# Tuning an antibody Fv against a HicB family nuclease

The target, an RNase H-like HicB family nuclease from Actinomycetes: MQQEVTVPYTVEQDEDGIWNAHAQLRPGVGANGSGDTPDEAVEDLRESLTGLVEAFGVPRQITITVETP

The starting Fv: VH: QVHLVQSGSELKKPGASVKVSCKASGYTNPYYVIKWVRQAPGQGLEWMGWIITGIGKPAYAQGFTGRFVFSLDTSVDTAFLEISSLKTEDTGIYYCATNEKFEWSPRGGFFNENEVWGRGTLVTVSS VL: QSVLTQPPSASGTPGQSVNISCSGSSSNIGRGFVYWYQQLPGTAPKLLIYRNSKRASGVPDRFSGSKSDTSASLAISGLRSEDEADYYCATWDSSLREVLFGGGTKLTVL

Predicted starting complex, target first:
């Protein structure tokens, strides 16, 4: 069975020019990805998060609808 | 700051068992990894595997999937390494190590910049 | 068990430079980050270099790391007698899903 898991992330370039993406699957459970471009770093992060979901399970999620500017 | 305190040295005979401890303190993160590394006398570092808080299944390196058991007691933040059916070749220093951050990477596993090591526990197995 | 290949020994004179090599494969050094450890006699290993080239806290800038293809190198410039130690490389092997250490290099400062 497949489930979708949505996780907020950041991506930044370090002093060596490598792109690093970071996300928390839940508080205190972090994942990193790295790449030569922001997109590569995010794809690497997807692999990391997939492994963490296998280990820690799908986190509880709640969906809300908000008005945004 | 995270600190690891390992139990004292052990002298055992072949066929016995040993359980060595690694007490962690100073974590601000509810999740952490405890890594185990062996060093036989005069030899290099040997990766044994790890155990993670919050999930029960430890990961063992090849060669350590039989007589070696990692466990955790999170009520006292202590990891344990148990070795059964001791052999003389099990003689060595057993280190525990951890990271201040719990962070996984497909390029580095749980290795990152803030790694902390215990001082090691000498286990001597001799007839 | 698989290990990364390091020269068993290296030497230099005070003030000189030395490089310690670490050879692996595409599933470990080629894809992953390389870490370097210093082990002074009678002590636990200490992290020197993480993520190929970044110095751990408190490590002098005369220690530097680099990686190219499936090999890595630790460079120590301005050698001092206190650098006499064992040095290990380490990396994550994605095929084995294990950490690999190098066999270690004993550095002597003559």
């Amino acid at each position: 069975m497949q489930q979708e898991v949505t996780v907020p992330y950041t991506v930044e370039q370090d002093e060596d020019g490598i792109w690093n993406a970071h996300a928390q699957l839940r508080p205190g459970v972090g994942a990193n990805g790295s790449g030569d471009t922001p997109d590569e770093a995010v794809e690497d992060l997807r692999e990391s998060l997939t492994g963490l979901v296998e280990a820690f399970g799908v986190p509880r999620q709640i969906t809300i609808t908000v008005e945004t500017p | 700051q995270v600190h690891l305190v390992q139990s004292g040295s052990e002298l055992k005979k072949p066929g016995a068992s040993v359980k060595v401890s690694c007490k962690a303190s100073g974590y601000t993160n509810p999740y952490y990894v405890i890594k185990w590394v062996r060093q036989a006398p005069g030899q290099g570092l040997e990766w044994m595997g790890w155990i993670i808080t919050g999930i029960g299944k430890p990961a063992y390196a090849q060669g350590f999937t039989g007589r070696f058991v990692f466990s955790l007691d999170t009520s006292v933040d202590t990891a344990f390494l148990e070795i059964s059916s001791l052999k003389t070749e099990d003689t060595g220093i057993y280190y525990c190590a951890t990271n201040e951050k719990f962070e996984w990477s497909p390029r580095g596993g749980f290795f990152n910049e803030n790694e902390v090591w215990g001082r090691g526990t000498l286990v001597t197995v001799s007839s | 068990q698989s290990v990364l290949t390091q020269p068993p020994s290296a030497s230099g004179t005070p003030g000189q430079s030395v490089n310690i090599s670490c050879s692996g494969s595409s599933s470990n050094i080629g894809r992953g980050f390389v870490y370097w450890y210093q082990q002074l006699p009678g002590t636990a290993p200490k992290l020197l270099i993480y993520r190929n080239s970044k110095r751990a806290s408190g490590v002098p800038d005369r220690f530097s790391g680099s990686k190219s293809d499936t090999s890595a190198s630790l460079a120590i410039s301005g050698l001092r007698s206190e650098d006499e130690a064992d040095y290990y490389c380490a990396t994550w092997d994605s095929s084995l899903r294990e950490v690999l250490f190098g066999g270690g290099t004993k550095l002597t400062v003559l």

The site spans a target helix carrying D44 to F56, the strand from V29 to S34, and nearby residues including D14, D16 and R26. Heavy CDR-H3 lies between strand and helix, while the light chain offers basic side chains to acidic patches.

Structures and outcomes here all come from a computer model, with nothing measured at the bench. Numbering is sequential along each chain, and antibody residues are marked heavy or light; the rest are the target's. Each variant is compared with its parent, the best design so far.

## Heavy Y31K and light S53G

Heavy Y31K with light S53G is expected to reduce affinity. In the parent, the CDR-H1 tyrosine rests against G28, V29 and F56, while the serine only grazes D16. Lysine probably suits that largely nonpolar patch poorly, but the model cannot place this variant reliably.

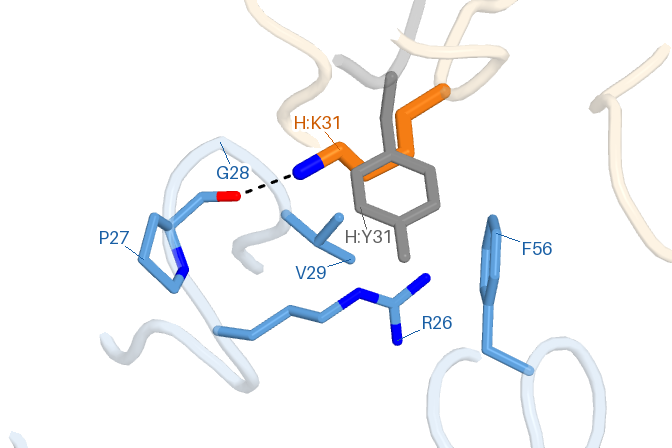
Heavy Y31K near V29 and F56, with the old side chain gray, the new one orange and target residues blue. Only one of the repeated predictions is pictured each time, with dashes for its possible hydrogen bonds; a bond that most other predictions lack is treated as absent in the text.

## Heavy W104F and P106A

Heavy W104F and P106A bring a large predicted gain and become part of the parent. The phenylalanine keeps tryptophan's backbone hydrogen bonds to G30 and N32 and its packing against S48 and L52. The alanine still touches E47, and its backbone now bonds to S48, as the tryptophan's did before. The smaller ring may fit better, and alanine has the backbone NH that proline lacks; either could contribute.

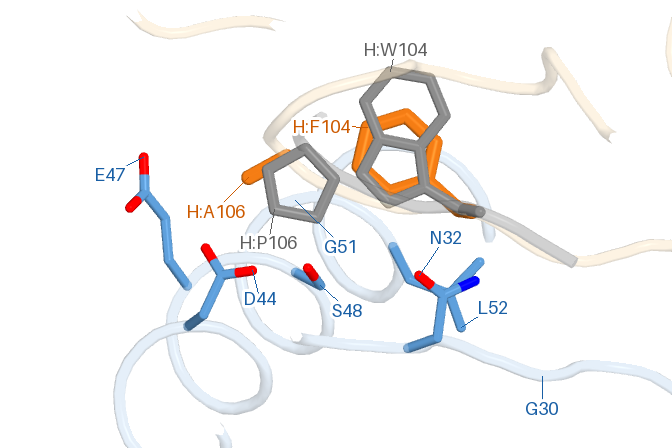
Heavy W104F and P106A with G30, N32, E47, S48 and L52.

## Heavy E103G and light R51N

Heavy E103G plus light R51N is far less likely to bind, by the model. The glutamate hydrogen-bonds to H22 and lies along G30, A31 and N32, whereas glycine scarcely reaches the strand. The shorter light N51 loses arginine's bond to N32. Heavy F102 also gives up its backbone bond to G30, suggesting looser strand pairing.

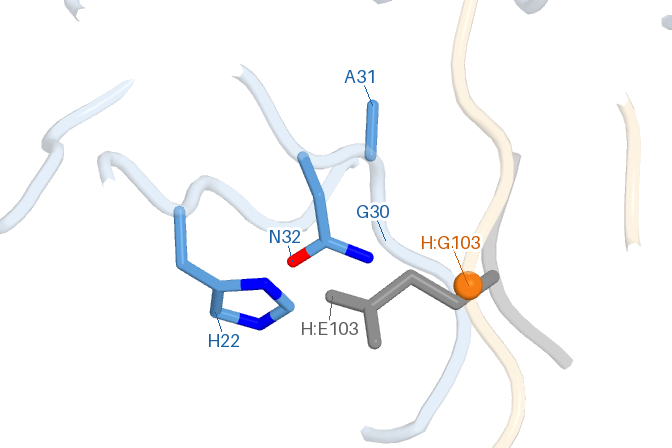
Heavy E103G with H22, G30, A31 and N32.

## Heavy N29R and E103K

A large predicted loss follows heavy N29R and E103K. Asparagine bonds to the G28 backbone, but arginine finds no stable partner. Lysine touches only N32, losing the H22 bond, and heavy F102 again lets go of G30. That shared loss suggests the glutamate helps seat the loop.

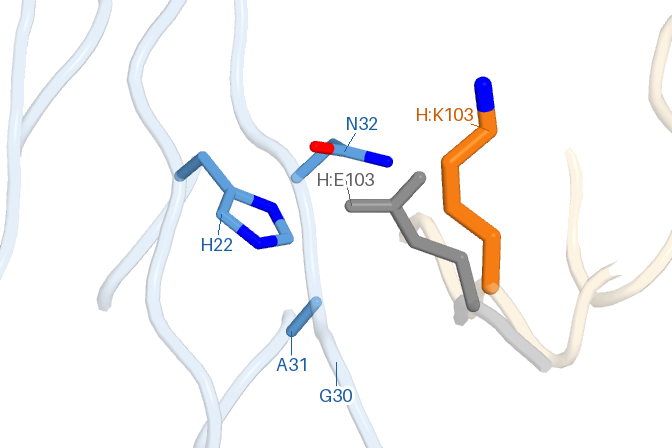
Heavy E103K beside H22 and the strand from G30 to N32.

## Heavy N29S and A106P

Heavy N29S and A106P are expected to hurt badly, and no dependable pose emerges. Serine may be too short to reach G28, and proline cannot donate a backbone bond to S48. The starting design does dock with this proline, however, so it is not simply forbidden.

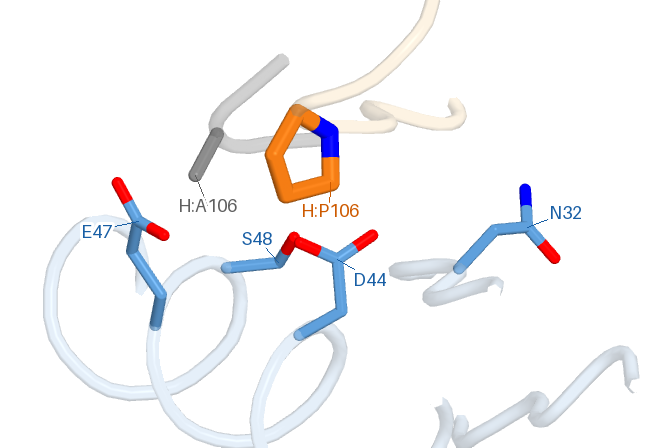
Heavy A106P near D44, E47 and S48.

## Heavy Y31N and A106R

With heavy Y31N and A106R, predicted affinity falls sharply. The parent's tyrosine bonds to R26 and covers V29 and F56, a lot to ask of asparagine. Arginine may crowd the helix at E47 and S48 despite its complementary charge. The variant's placement is too uncertain to check either idea.

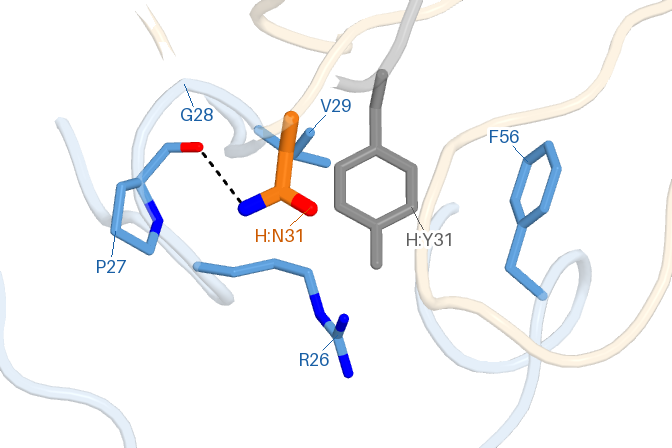
Heavy Y31N with R26, V29 and F56.

## Heavy F102L and light K54R

Heavy F102L and light K54R are expected to enhance affinity, and both carry forward. Leucine preserves the packing on V29 and F56 and the backbone bond to G30, while arginine preserves the salt bridges to D14 and D16. Nearby, heavy A106 settles against S48 and heavy F110 against A55, though light R51 releases N32. The benefit may lie in a subtly closer fit to the helix.

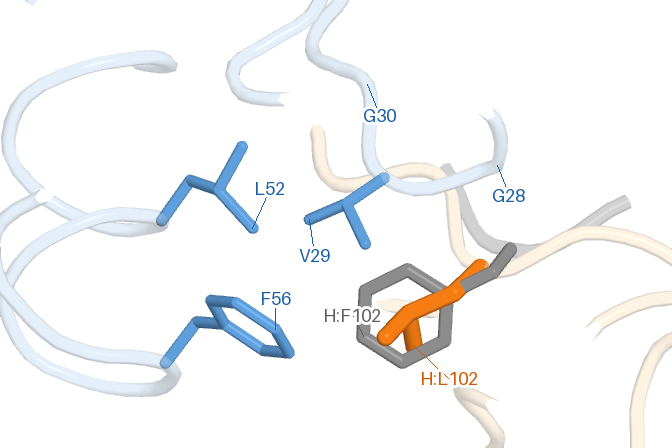
Heavy F102L among V29, G30, L52 and F56.

## Heavy F104W and light R51P

The model makes heavy F104W with light R51P much less likely to bind. Tryptophan keeps the strand pairing but lacks phenylalanine's contact with G51, and heavy F110 leaves A55. Proline drops arginine's bond to N20, and light R54 loses D14 and D16, perhaps because proline distorts CDR-L2.

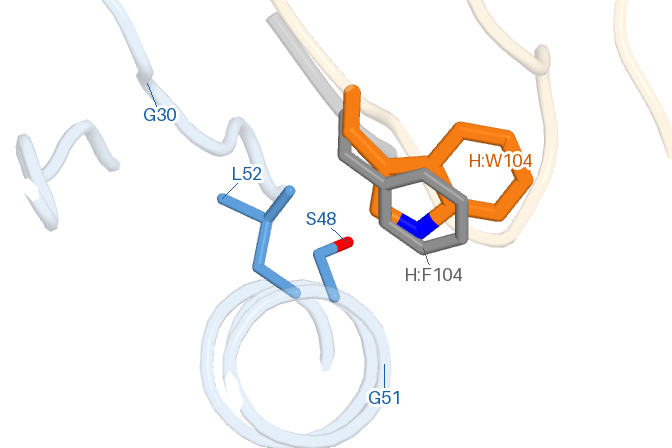
Heavy F104W with G30, S48, G51 and L52.

## Heavy A106L and R107K

Heavy A106L and R107K give a predicted loss. Locally much survives: leucine keeps the E47 contact and the backbone bond to S48, and lysine still engages S34 and D44. But heavy F104 comes away from G51 and L52, and heavy F110 from A55. The bulkier leucine may be propping the loop off the helix.

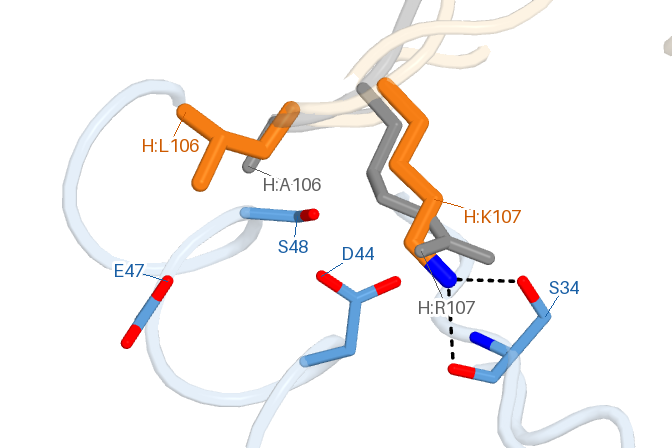
Heavy A106L and R107K near S34, D44, E47 and S48.

## Heavy T53D and F110L

Heavy T53D together with F110L is expected to weaken binding. The CDR-H2 threonine just brushes F56 and the phenylalanine sits on A55; neither replacement holds a contact. Heavy Y31 also loses F56. Leucine may lack the reach, and aspartate is an unlikely neighbor for this hydrophobic end of the helix.

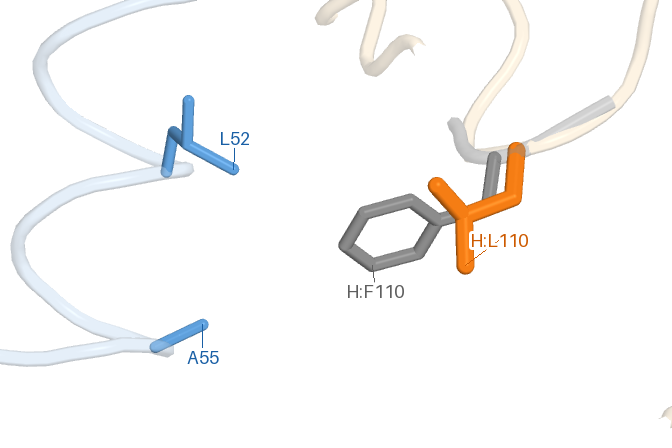
Heavy F110L beside L52 and A55.

## Heavy I52V and F110D

For heavy I52V and F110D, the predicted loss is large and the binding mode unresolved. In the parent, the isoleucine packs against A55 and F56, and the phenylalanine against A55. Trimming one and making the other a carboxylate plausibly strips the hydrophobic cover from this patch.

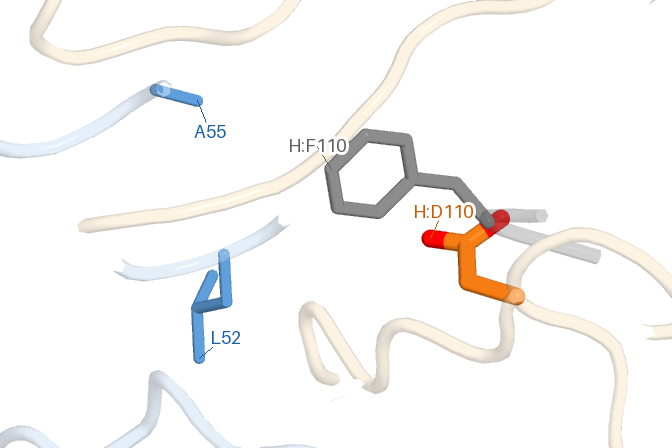
Heavy F110D near L52 and A55.

## Heavy F104N and R107A

Heavy F104N and R107A are expected to cut affinity severely, and the model finds no convincing complex. Asparagine replaces the ring lying on S48, G51 and L52 with a small polar group. Alanine can supply neither arginine's salt bridge to D44 nor its side-chain hydrogen bonding near S34. Either could unseat CDR-H3.

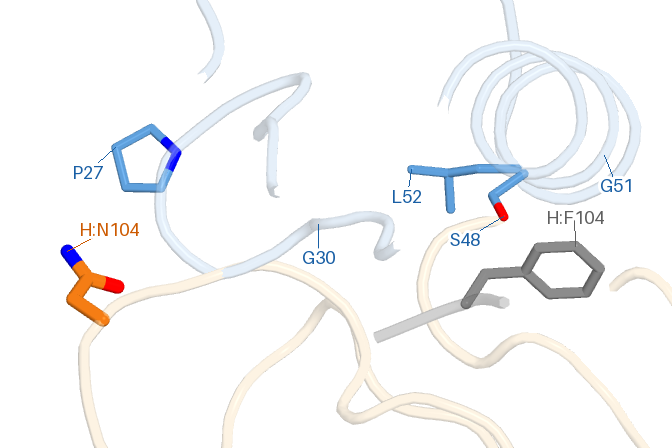
Heavy F104N, with the variant laid onto the parent's pose, near G30, S48, G51 and L52.

## Heavy F111M and light R97K

Heavy F111M and light R97K are expected to help, and the parent takes on both. Neither side chain at heavy 111 makes lasting contact with the target, and the CDR-L3 lysine forms the same salt bridge to E54 as arginine. The contacts leave this gain unexplained.

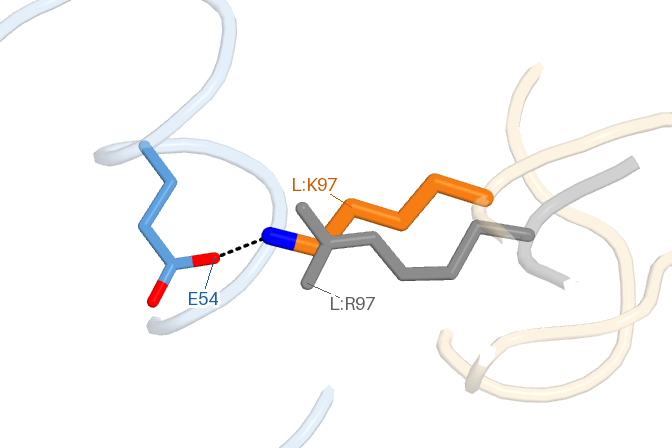
Light R97K with E54.

## Heavy I55L and E103N

Predicted affinity drops with heavy I55L and E103N. Leucine touches F56 just as isoleucine does. Asparagine stays against G30 but loses the hydrogen bond that the parent's glutamate now makes to N32, so its shorter reach is the more visible suspect.

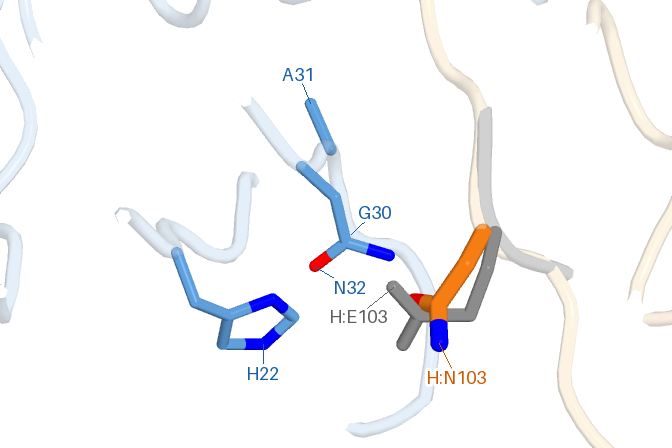
Heavy E103N with H22, G30, A31 and N32.

## Heavy Y31L and L102F

Heavy Y31L combined with L102F is less likely to bind, by the model. At heavy 31, leucine retains F56 but loses V29 and both the packing and the hydrogen bond at R26. At heavy 102, phenylalanine reproduces the parent's contacts. Heavy K57 gains a bond to the A55 backbone, while heavy E103 loses its bond to N32. Tyrosine's ring and hydroxyl both appear useful.

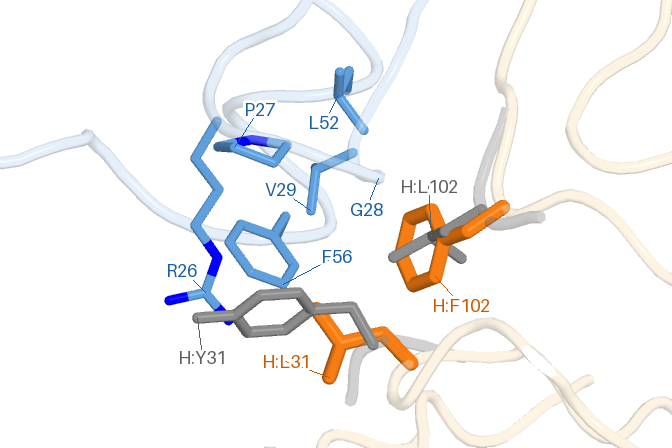
Heavy Y31L and L102F around R26, V29 and F56.

## Heavy F104I and F110W

Heavy F104I and F110W produce a large predicted loss. Isoleucine keeps the backbone pairing and L52, but trades S48 and G51 for A31. Tryptophan holds L52 without A55. Heavy I52 also loses A55, heavy L102 loses V29, and light K97 parts from E54. Hydrophobicity alone seems insufficient here; shape probably matters too.

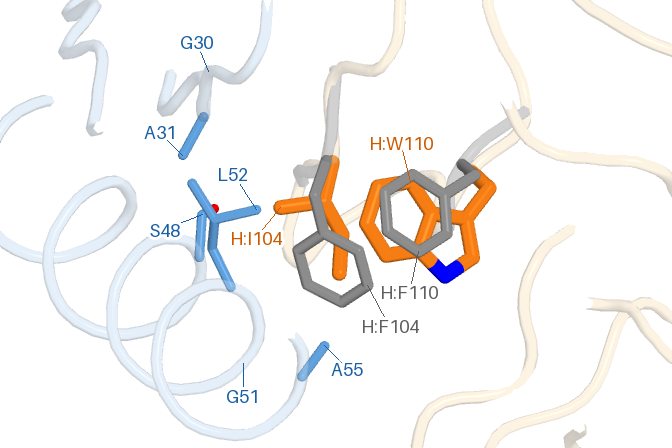
Heavy F104I and F110W with A31, S48, G51, L52 and A55.

## What this target wants

The best design carries heavy F102L, W104F, P106A and F111M with light K54R and R97K. It is confidently modelled and predicted to bind far better than the start.

Its sequences: VH: QVHLVQSGSELKKPGASVKVSCKASGYTNPYYVIKWVRQAPGQGLEWMGWIITGIGKPAYAQGFTGRFVFSLDTSVDTAFLEISSLKTEDTGIYYCATNEKLEFSARGGFMNENEVWGRGTLVTVSS VL: QSVLTQPPSASGTPGQSVNISCSGSSSNIGRGFVYWYQQLPGTAPKLLIYRNSRRASGVPDRFSGSKSDTSASLAISGLRSEDEADYYCATWDSSLKEVLFGGGTKLTVL

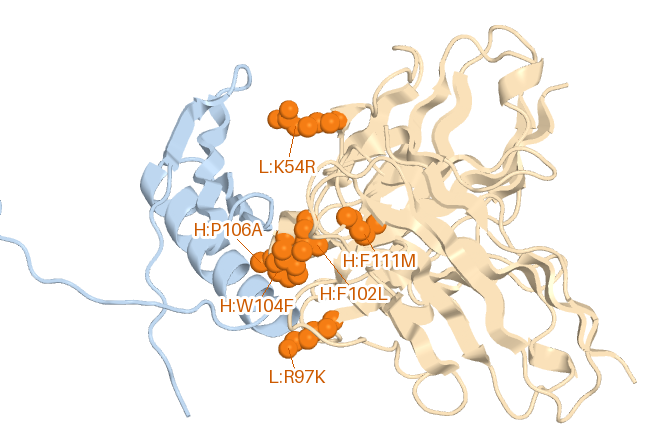
The final complex, with the target pale blue, the Fv pale orange and side chains that differ from the start as orange spheres.

Because the changes come in pairs, individual preferences remain inferences. The predictions favor a CDR-H3 whose backbone pairs with G30 and N32 through heavy 102 and 104. They prefer leucine at heavy 102, glutamate at heavy 103 to bond with the strand, phenylalanine at heavy 104 against S48, G51 and L52, and a small alanine at heavy 106.

Around that core, they favor hydrophobic cover for V29, L52, A55 and F56 from heavy Y31, I52, I55 and F110, with heavy N29 against G28. At the rim, they favor basic side chains: heavy R107 by D44, light R31 at E47, light R51 at N20, light R54 at D14 and D16, and light K97 at E54.

The model disfavors variants with polar or charged replacements for the contacting aromatics, bulk at heavy 106, a shortened or positive side chain at heavy 103, or no arginine at light 51.